Scientist: The target is the DUF4062 domain-containing protein from Thermococcaceae.

Target sequence: MFGIFKKKKKRGPLVYLSEPTLLYHTKTERIILEIIEEKLNSTNVIKPSDYGLRDISDRIAEVDYVVAVAIKGKFSSLVCREVSKAKKFKKKIYTLDIARDLNSIIYVFSEGIPEHIEWLDERQTQEFFNEFLAKDFIGASFKGFFLGYRNHEW

Starting minibinder: NKDRDFIIIIDVPGKMTEEQKEVLEEVAEAAKKGMSLKEIEKALKKFRKKSGQKIKIKLKGNKIIVEFEDGAKLLIYRDKNGRINAKFE

A model of the two together, with the target as the first chain:
Amino acid sequence: MFGIFKKKKKRGPLVYLSEPTLLYHTKTERIILEIIEEKLNSTNVIKPSDYGLRDISDRIAEVDYVVAVAIKGKFSSLVCREVSKAKKFKKKIYTLDIARDLNSIIYVFSEGIPEHIEWLDERQTQEFFNEFLAKDFIGASFKGFFLGYRNHEW
Amino acid sequence: NKDRDFIIIIDVPGKMTEEQKEVLEEVAEAAKKGMSLKEIEKALKKFRKKSGQKIKIKLKGNKIIVEFEDGAKLLIYRDKNGRINAKFE
Repeated sequence: MFGIFKKKKKRGPLVYLSEPTLLYHTKTERIILEIIEEKLNSTNVIKPSDYGLRDISDRIAEVDYVVAVAIKGKFSSLVCREVSKAKKFKKKIYTLDIARDLNSIIYVFSEGIPEHIEWLDERQTQEFFNEFLAKDFIGASFKGFFLGYRNHEW
Repeated sequence: NKDRDFIIIIDVPGKMTEEQKEVLEEVAEAAKKGMSLKEIEKALKKFRKKSGQKIKIKLKGNKIIVEFEDGAKLLIYRDKNGRINAKFE
């Protein structure tokens, strides 16, 4: 919930943010919005995290840009579906690939979709997130947490 | 503030060269350590000597310009939020 004194005026192109659900309402999501503002001159963002678990991907038809978030070079199954819809609607897509190392998060912003991006199906997505949560379960009860490069790899 | 360090890369369609990837990795590593632009420039010059890459490195005002043999230019700067950015021109 935002305090009324911290709301910013919506401006610039309309952007659909396609991100894995584990990022909803996290510090990482807030940083993603700051990057969108910096790189695309937009605070006018449609994001599923504002709509609970409802599928709002039809709103992609309305936007000027789509920003698709990858984690360690992988699109979750949800992001894959939204990116596919964005391509069908011929929307300009930017990819934001996120990796964490210890105290830092590295964000790679690209026009289009880099060739190395893996497109995970539902089972692969579940396996990827389960393996990550089990491996990085230090800190317990952590939800919407960051994926990271624990050894400083991309 | 180290917990806010990150790198932002703007790619045009196409692949990066191995030389470009190596330089970006050096910039990323320096940014993770909280280096200033002057320190990043020094780290890149040391990397150039070690790697043998023929890149031109110039700190001009508040940004570093790295020019590769193929003519590509990488701009490295600190944004309004104090975060290190790297962007191809």

Colleague: All structures and outcomes here are computed predictions, untested by experiment.

Scientist: What does A28I do in the binder's first helix?

Colleague: Predicted binding is improved, and this variant becomes the incumbent. Alanine has no steady target contact, while isoleucine just grazes target I106. The pose shifts: binder F6 gains backbone hydrogen bonds with target N103 and I105, binder I8 bonds with I105 too, and binder K80 no longer sits near the like-charged target R11. The benefit may owe more to this strand pairing than to the isoleucine's own contact.

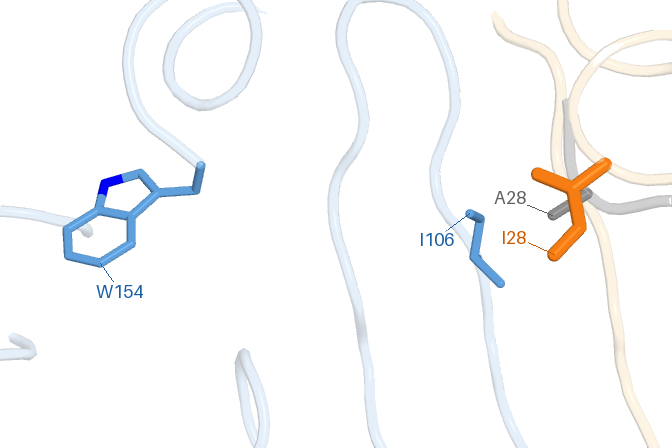
A28I is shown with target I106 and W154, the old side chain in gray, the new in orange and target residues in blue. These views use one predicted model apiece and draw its polar contacts as dashes; the text follows the consensus of the predictions, so the two can differ.

Scientist: With I28 carried forward, what about N1Q?

Colleague: Predicted binding is unchanged, so N1 stays. Neither amide makes steady contact with the target from this terminal loop.

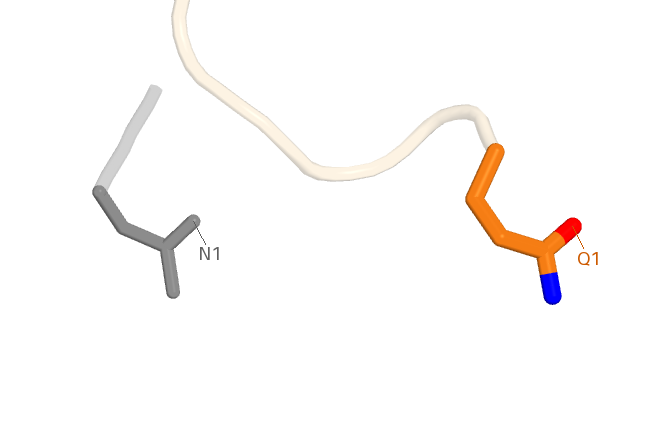
N1Q is shown with the old binder laid onto the new pose and no target residue near enough to draw.

Scientist: And I9M, in the first strand?

Colleague: It ranks lower. Both side chains rest against target I35, but flexible methionine may fit that helix surface less snugly than isoleucine. Binder R83 also loses contact with target I31.

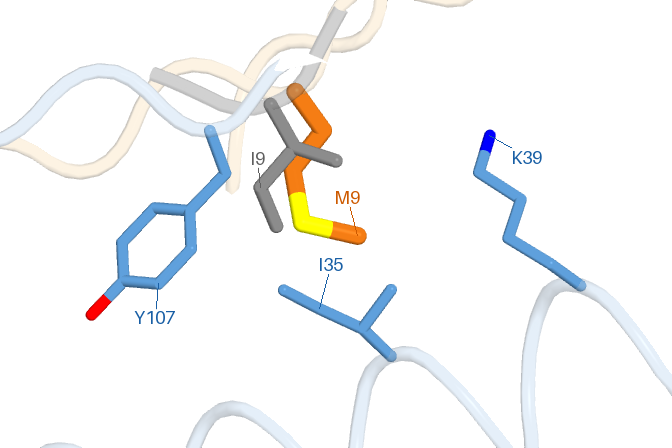
I9M is shown with target I35, K39 and Y107.

Scientist: How does I9W fare?

Colleague: Predicted binding is far weaker. Where isoleucine sits against target I35, tryptophan leaves the binder without a reliable placement. Its rings are probably too bulky for the space between the target's helix and strand.

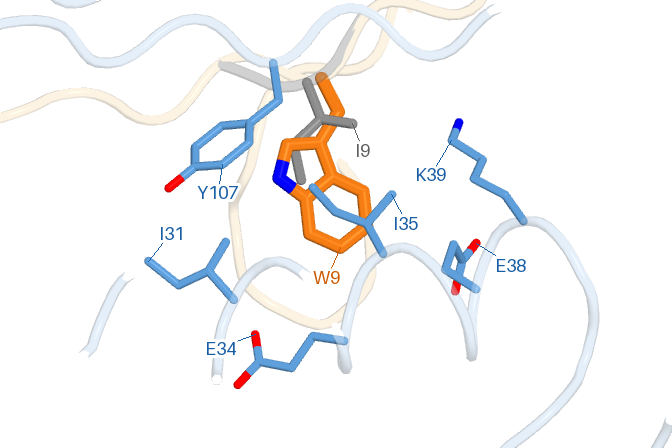
I9W is shown with target I31, E34, I35, E38, K39 and Y107.

Scientist: What happens with Y77D, in the fourth strand?

Colleague: It ranks about level with the incumbent, which keeps Y77. Tyrosine hydrogen-bonds to target E38, whereas aspartate has no steady partner, so that bond appears dispensable. Binder R83 again leaves target I31, suggesting that this loss alone does not explain I9M.

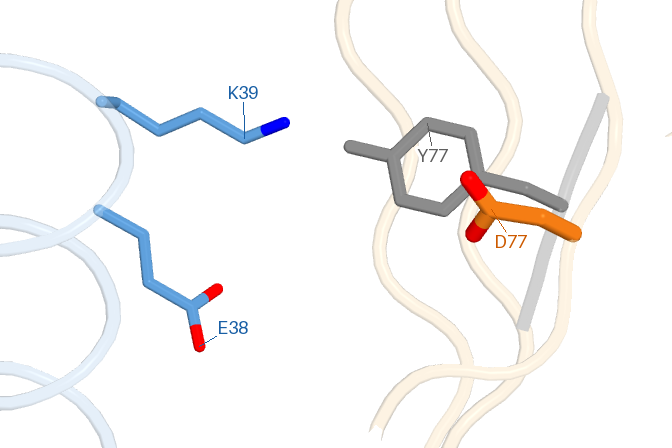
Y77D appears beside target E38 and K39.

Scientist: And N85Y, in the fifth strand?

Colleague: It underperforms badly in silico. Asparagine hydrogen-bonds to target K39, while tyrosine lies against target E38 and K39 without that bond. The pose shifts, and binder I10 loses contact with target I106. The ring seems a poor substitute for a compact polar group.

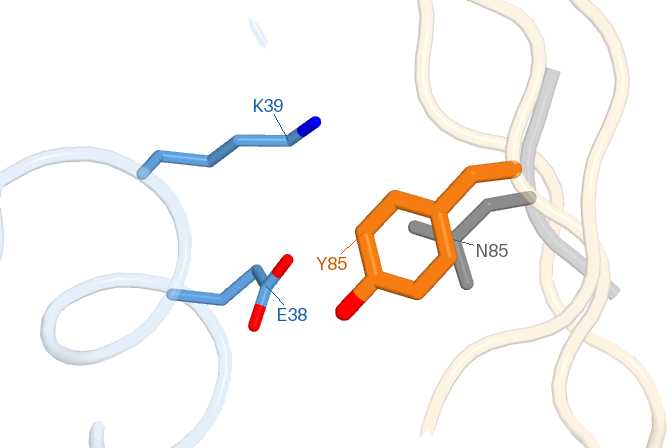
N85Y appears beside target E38 and K39.

Scientist: Back in the first strand, what does I8P do?

Colleague: It is predicted to diminish binding sharply. The backbone of binder I8 hydrogen-bonds with target I105 and Y107, and with proline no dependable pose emerges. Proline lacks a backbone amide hydrogen and bends the chain, which probably breaks the strand pairing.

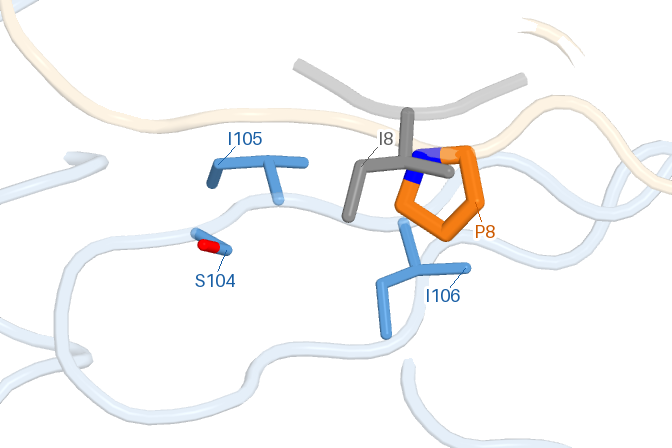
I8P is laid onto the earlier design's pose, with target S104, I105 and I106.

Scientist: What about D11E, further along that strand?

Colleague: Predicted binding is stronger, making A28I/D11E the incumbent. Both acids form a salt bridge with target K39, but aspartate lies against that lysine, while glutamate reaches target F109. The extra methylene plausibly adds nonpolar contact while preserving the charge pair. The gain comes even though binder I10 and R83 lose their respective contacts with target I106 and I31.

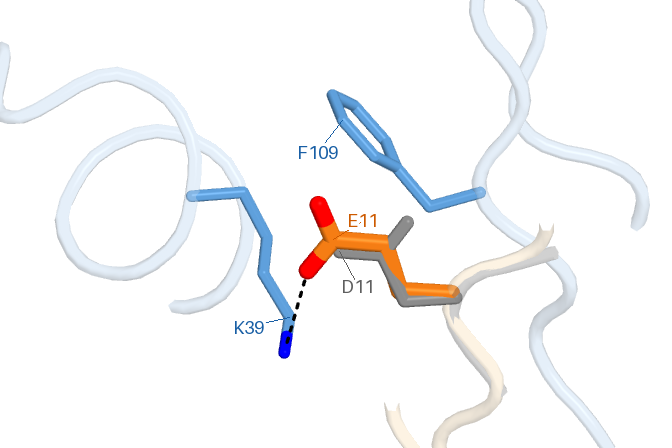
D11E is shown with target K39 and F109.

Scientist: On that background, how does I9L rank?

Colleague: Far lower. Leucine keeps the contact with target I35 and also meets target Y107, while binder F6 loses contact with target S104. These changes hardly explain so large a drop. Isoleucine's branching next to the backbone, which favors strands, may matter.

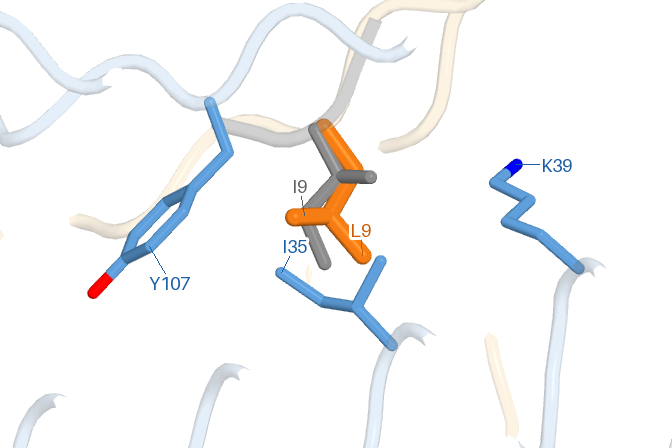
I9L is shown with target I35, K39 and Y107.

Scientist: And the replacement N85S?

Colleague: Predicted binding is reduced. The hydrogen bond to target K39 disappears, and serine finds no lasting contact in its place. Although polar, it is probably too short to reach.

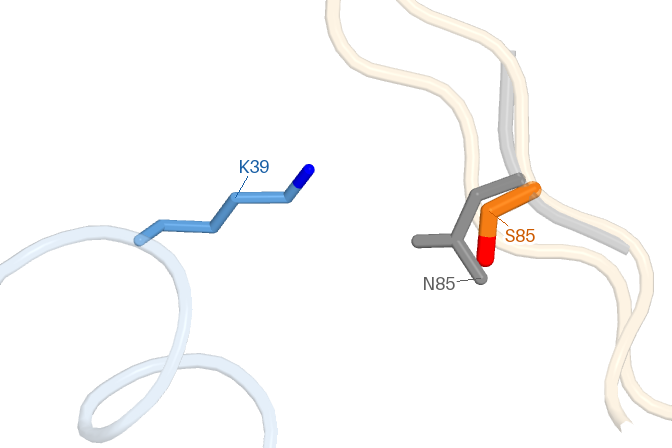
N85S appears beside target K39.

Scientist: What does I10W do in the first strand?

Colleague: It ranks far below the incumbent. Binder I10 pairs its backbone with target Y107 and F109 and sets its side chain against target V108. The tryptophan variant cannot be placed with confidence, perhaps because its bulk keeps the strands apart.

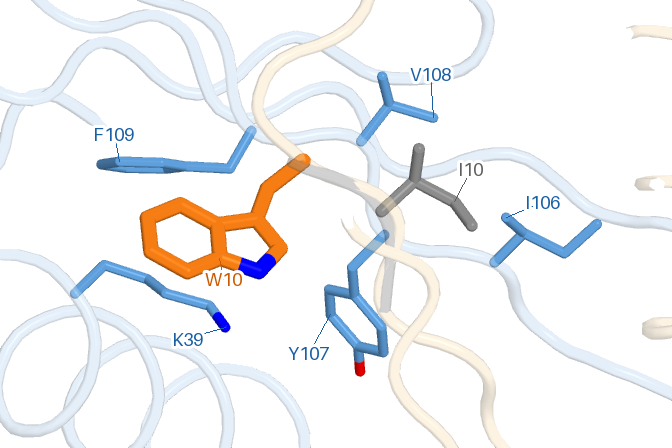
I10W is shown with target K39, I106, Y107, V108 and F109.

Scientist: How about I9N?

Colleague: Predicted binding is greatly reduced. Asparagine still touches target I35, but the pose shifts, and a polar amide is a poor match for that hydrocarbon. Since methionine, tryptophan and leucine also lose, the position seems to need isoleucine's shape as well as its hydrophobicity.

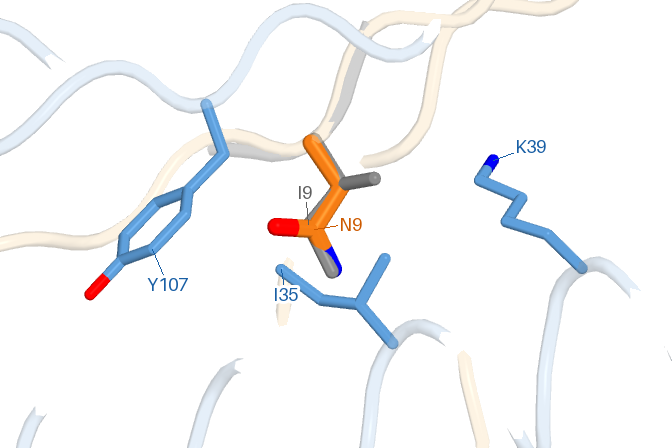
I9N is shown with target I35, K39 and Y107, the old binder laid onto the new pose.

Scientist: And N85R?

Colleague: Predicted binding is much weaker. Arginine trades the hydrogen bond to target K39 for a salt bridge with target E38, which apparently does not compensate. Tyrosine, serine and arginine all lose the K39 bond, and the large ones fare worst, suggesting an added cost for bulk.

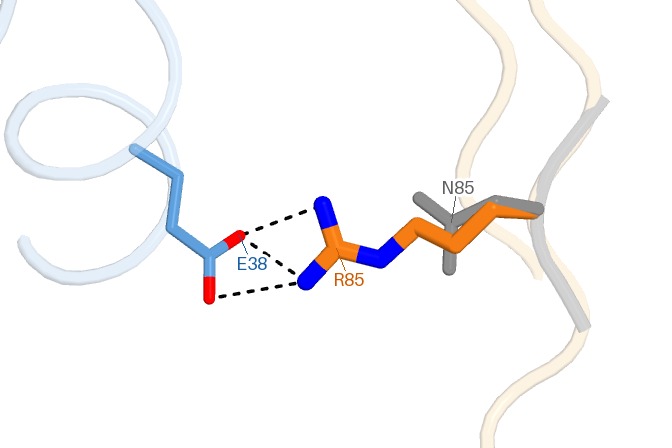
N85R is shown with target E38, the old binder laid onto the new pose.

Scientist: What happens with K32A, in the first helix?

Colleague: It ranks about the same, so K32 stays. Lysine lies against target D101 and forms a salt bridge with it, while alanine only brushes target S104 and F142. The pose shifts, bringing binder V12 and M16 against target W154 and binder L24 against target F146, and parting binder E29 from the like-charged D101. Those changes may offset the lost bridge.

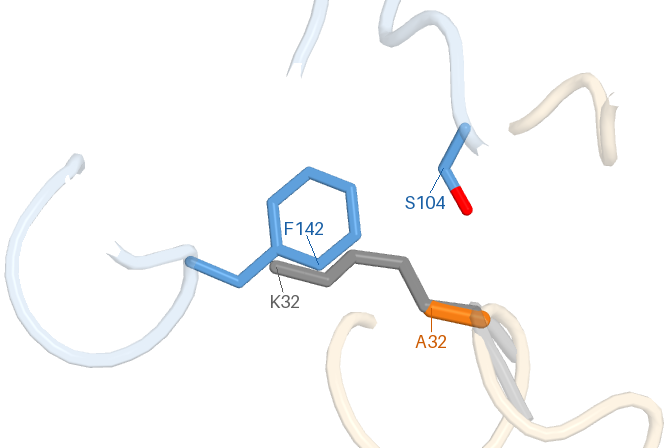
K32A is shown with target S104 and F142, the old binder laid onto the new pose.

Scientist: And F6Y, in the first strand?

Colleague: Predicted binding is unchanged, and the incumbent stands. Like phenylalanine, tyrosine makes backbone hydrogen bonds with target N103 and I105 and touches target S104. Its hydroxyl finds no new partner.

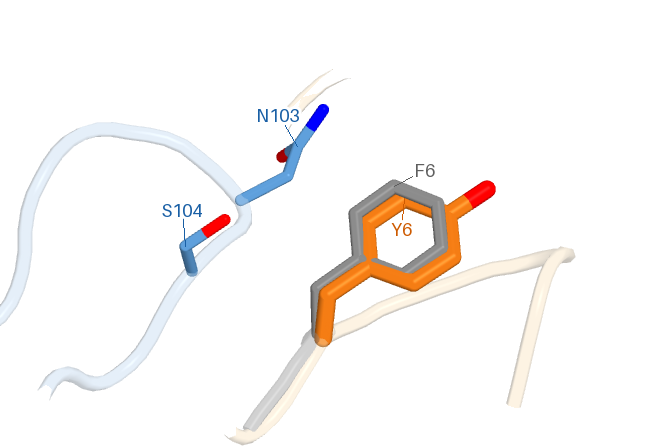
F6Y appears beside target N103 and S104.

Scientist: What about K46R, in the second helix?

Colleague: It performs about equally in silico and is not kept. The positive charge is preserved, and neither residue steadily engages the target.

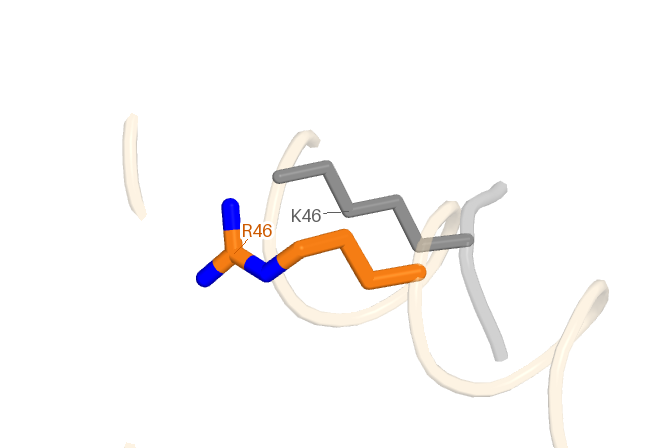
K46R is shown with no target residue near enough to draw.

Scientist: How does F6N fare?

Colleague: It outperforms the incumbent in silico and is kept. Asparagine retains the backbone bonds with target N103 and I105 and the contact with target S104, so the contacts do not explain the gain. A small amide may suit these polar neighbors better than either aromatic ring.

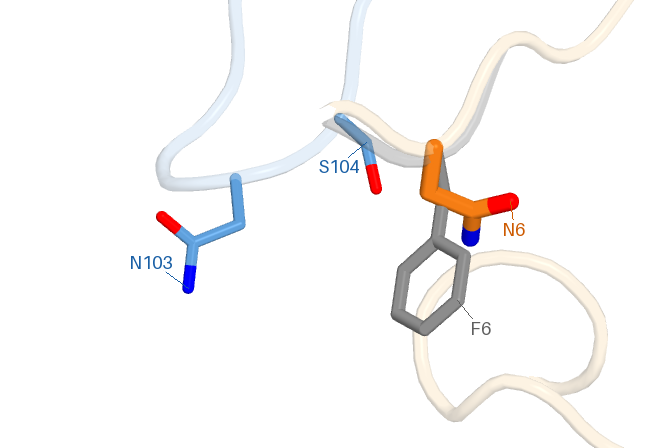
F6N appears beside target N103 and S104.

Scientist: Which variant ranks highest overall?

Colleague: F6N/D11E/A28I, which ranks far above the start and has a confidently predicted interface.

Its sequence is: NKDRDNIIIIEVPGKMTEEQKEVLEEVIEAAKKGMSLKEIEKALKKFRKKSGQKIKIKLKGNKIIVEFEDGAKLLIYRDKNGRINAKFE

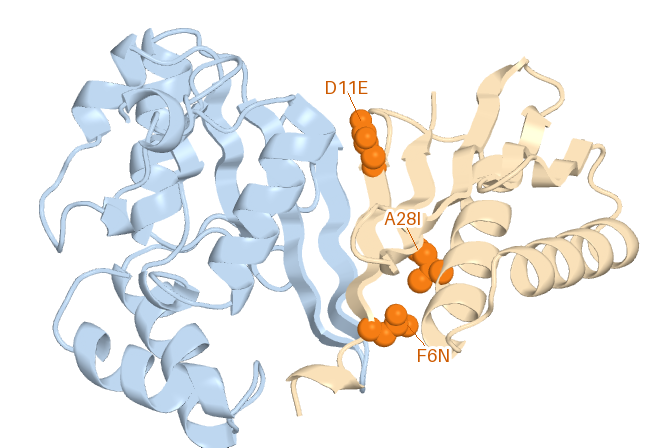
The final complex shows the target in pale blue and the binder in pale orange, with the F6N/D11E/A28I side chains as orange spheres.

Scientist: So what does this target want from a binder?

Colleague: The predictions favor a strand whose backbone, at binder positions 6, 8, 10 and 12, pairs with target N103, I105, Y107 and F109. Along it, they prefer asparagine to an aromatic at 6, isoleucine at 9 against target I35, and glutamate at 11 to reach target K39 and F109. Binder I7, I8, I10 and V12 supply further hydrophobic contact. Elsewhere on the binder, they favor isoleucine over alanine at 28, and asparagine at 85 to hydrogen-bond with target K39.

Salt bridges join binder D5, K32 and R83 to target R100, D101 and E34, respectively, though K32, like Y77, can be replaced at little predicted cost. The predictions argue against proline at binder position 8, tryptophan at 9 or 10, even close relatives of isoleucine at 9, and shorter or bulkier side chains at 85.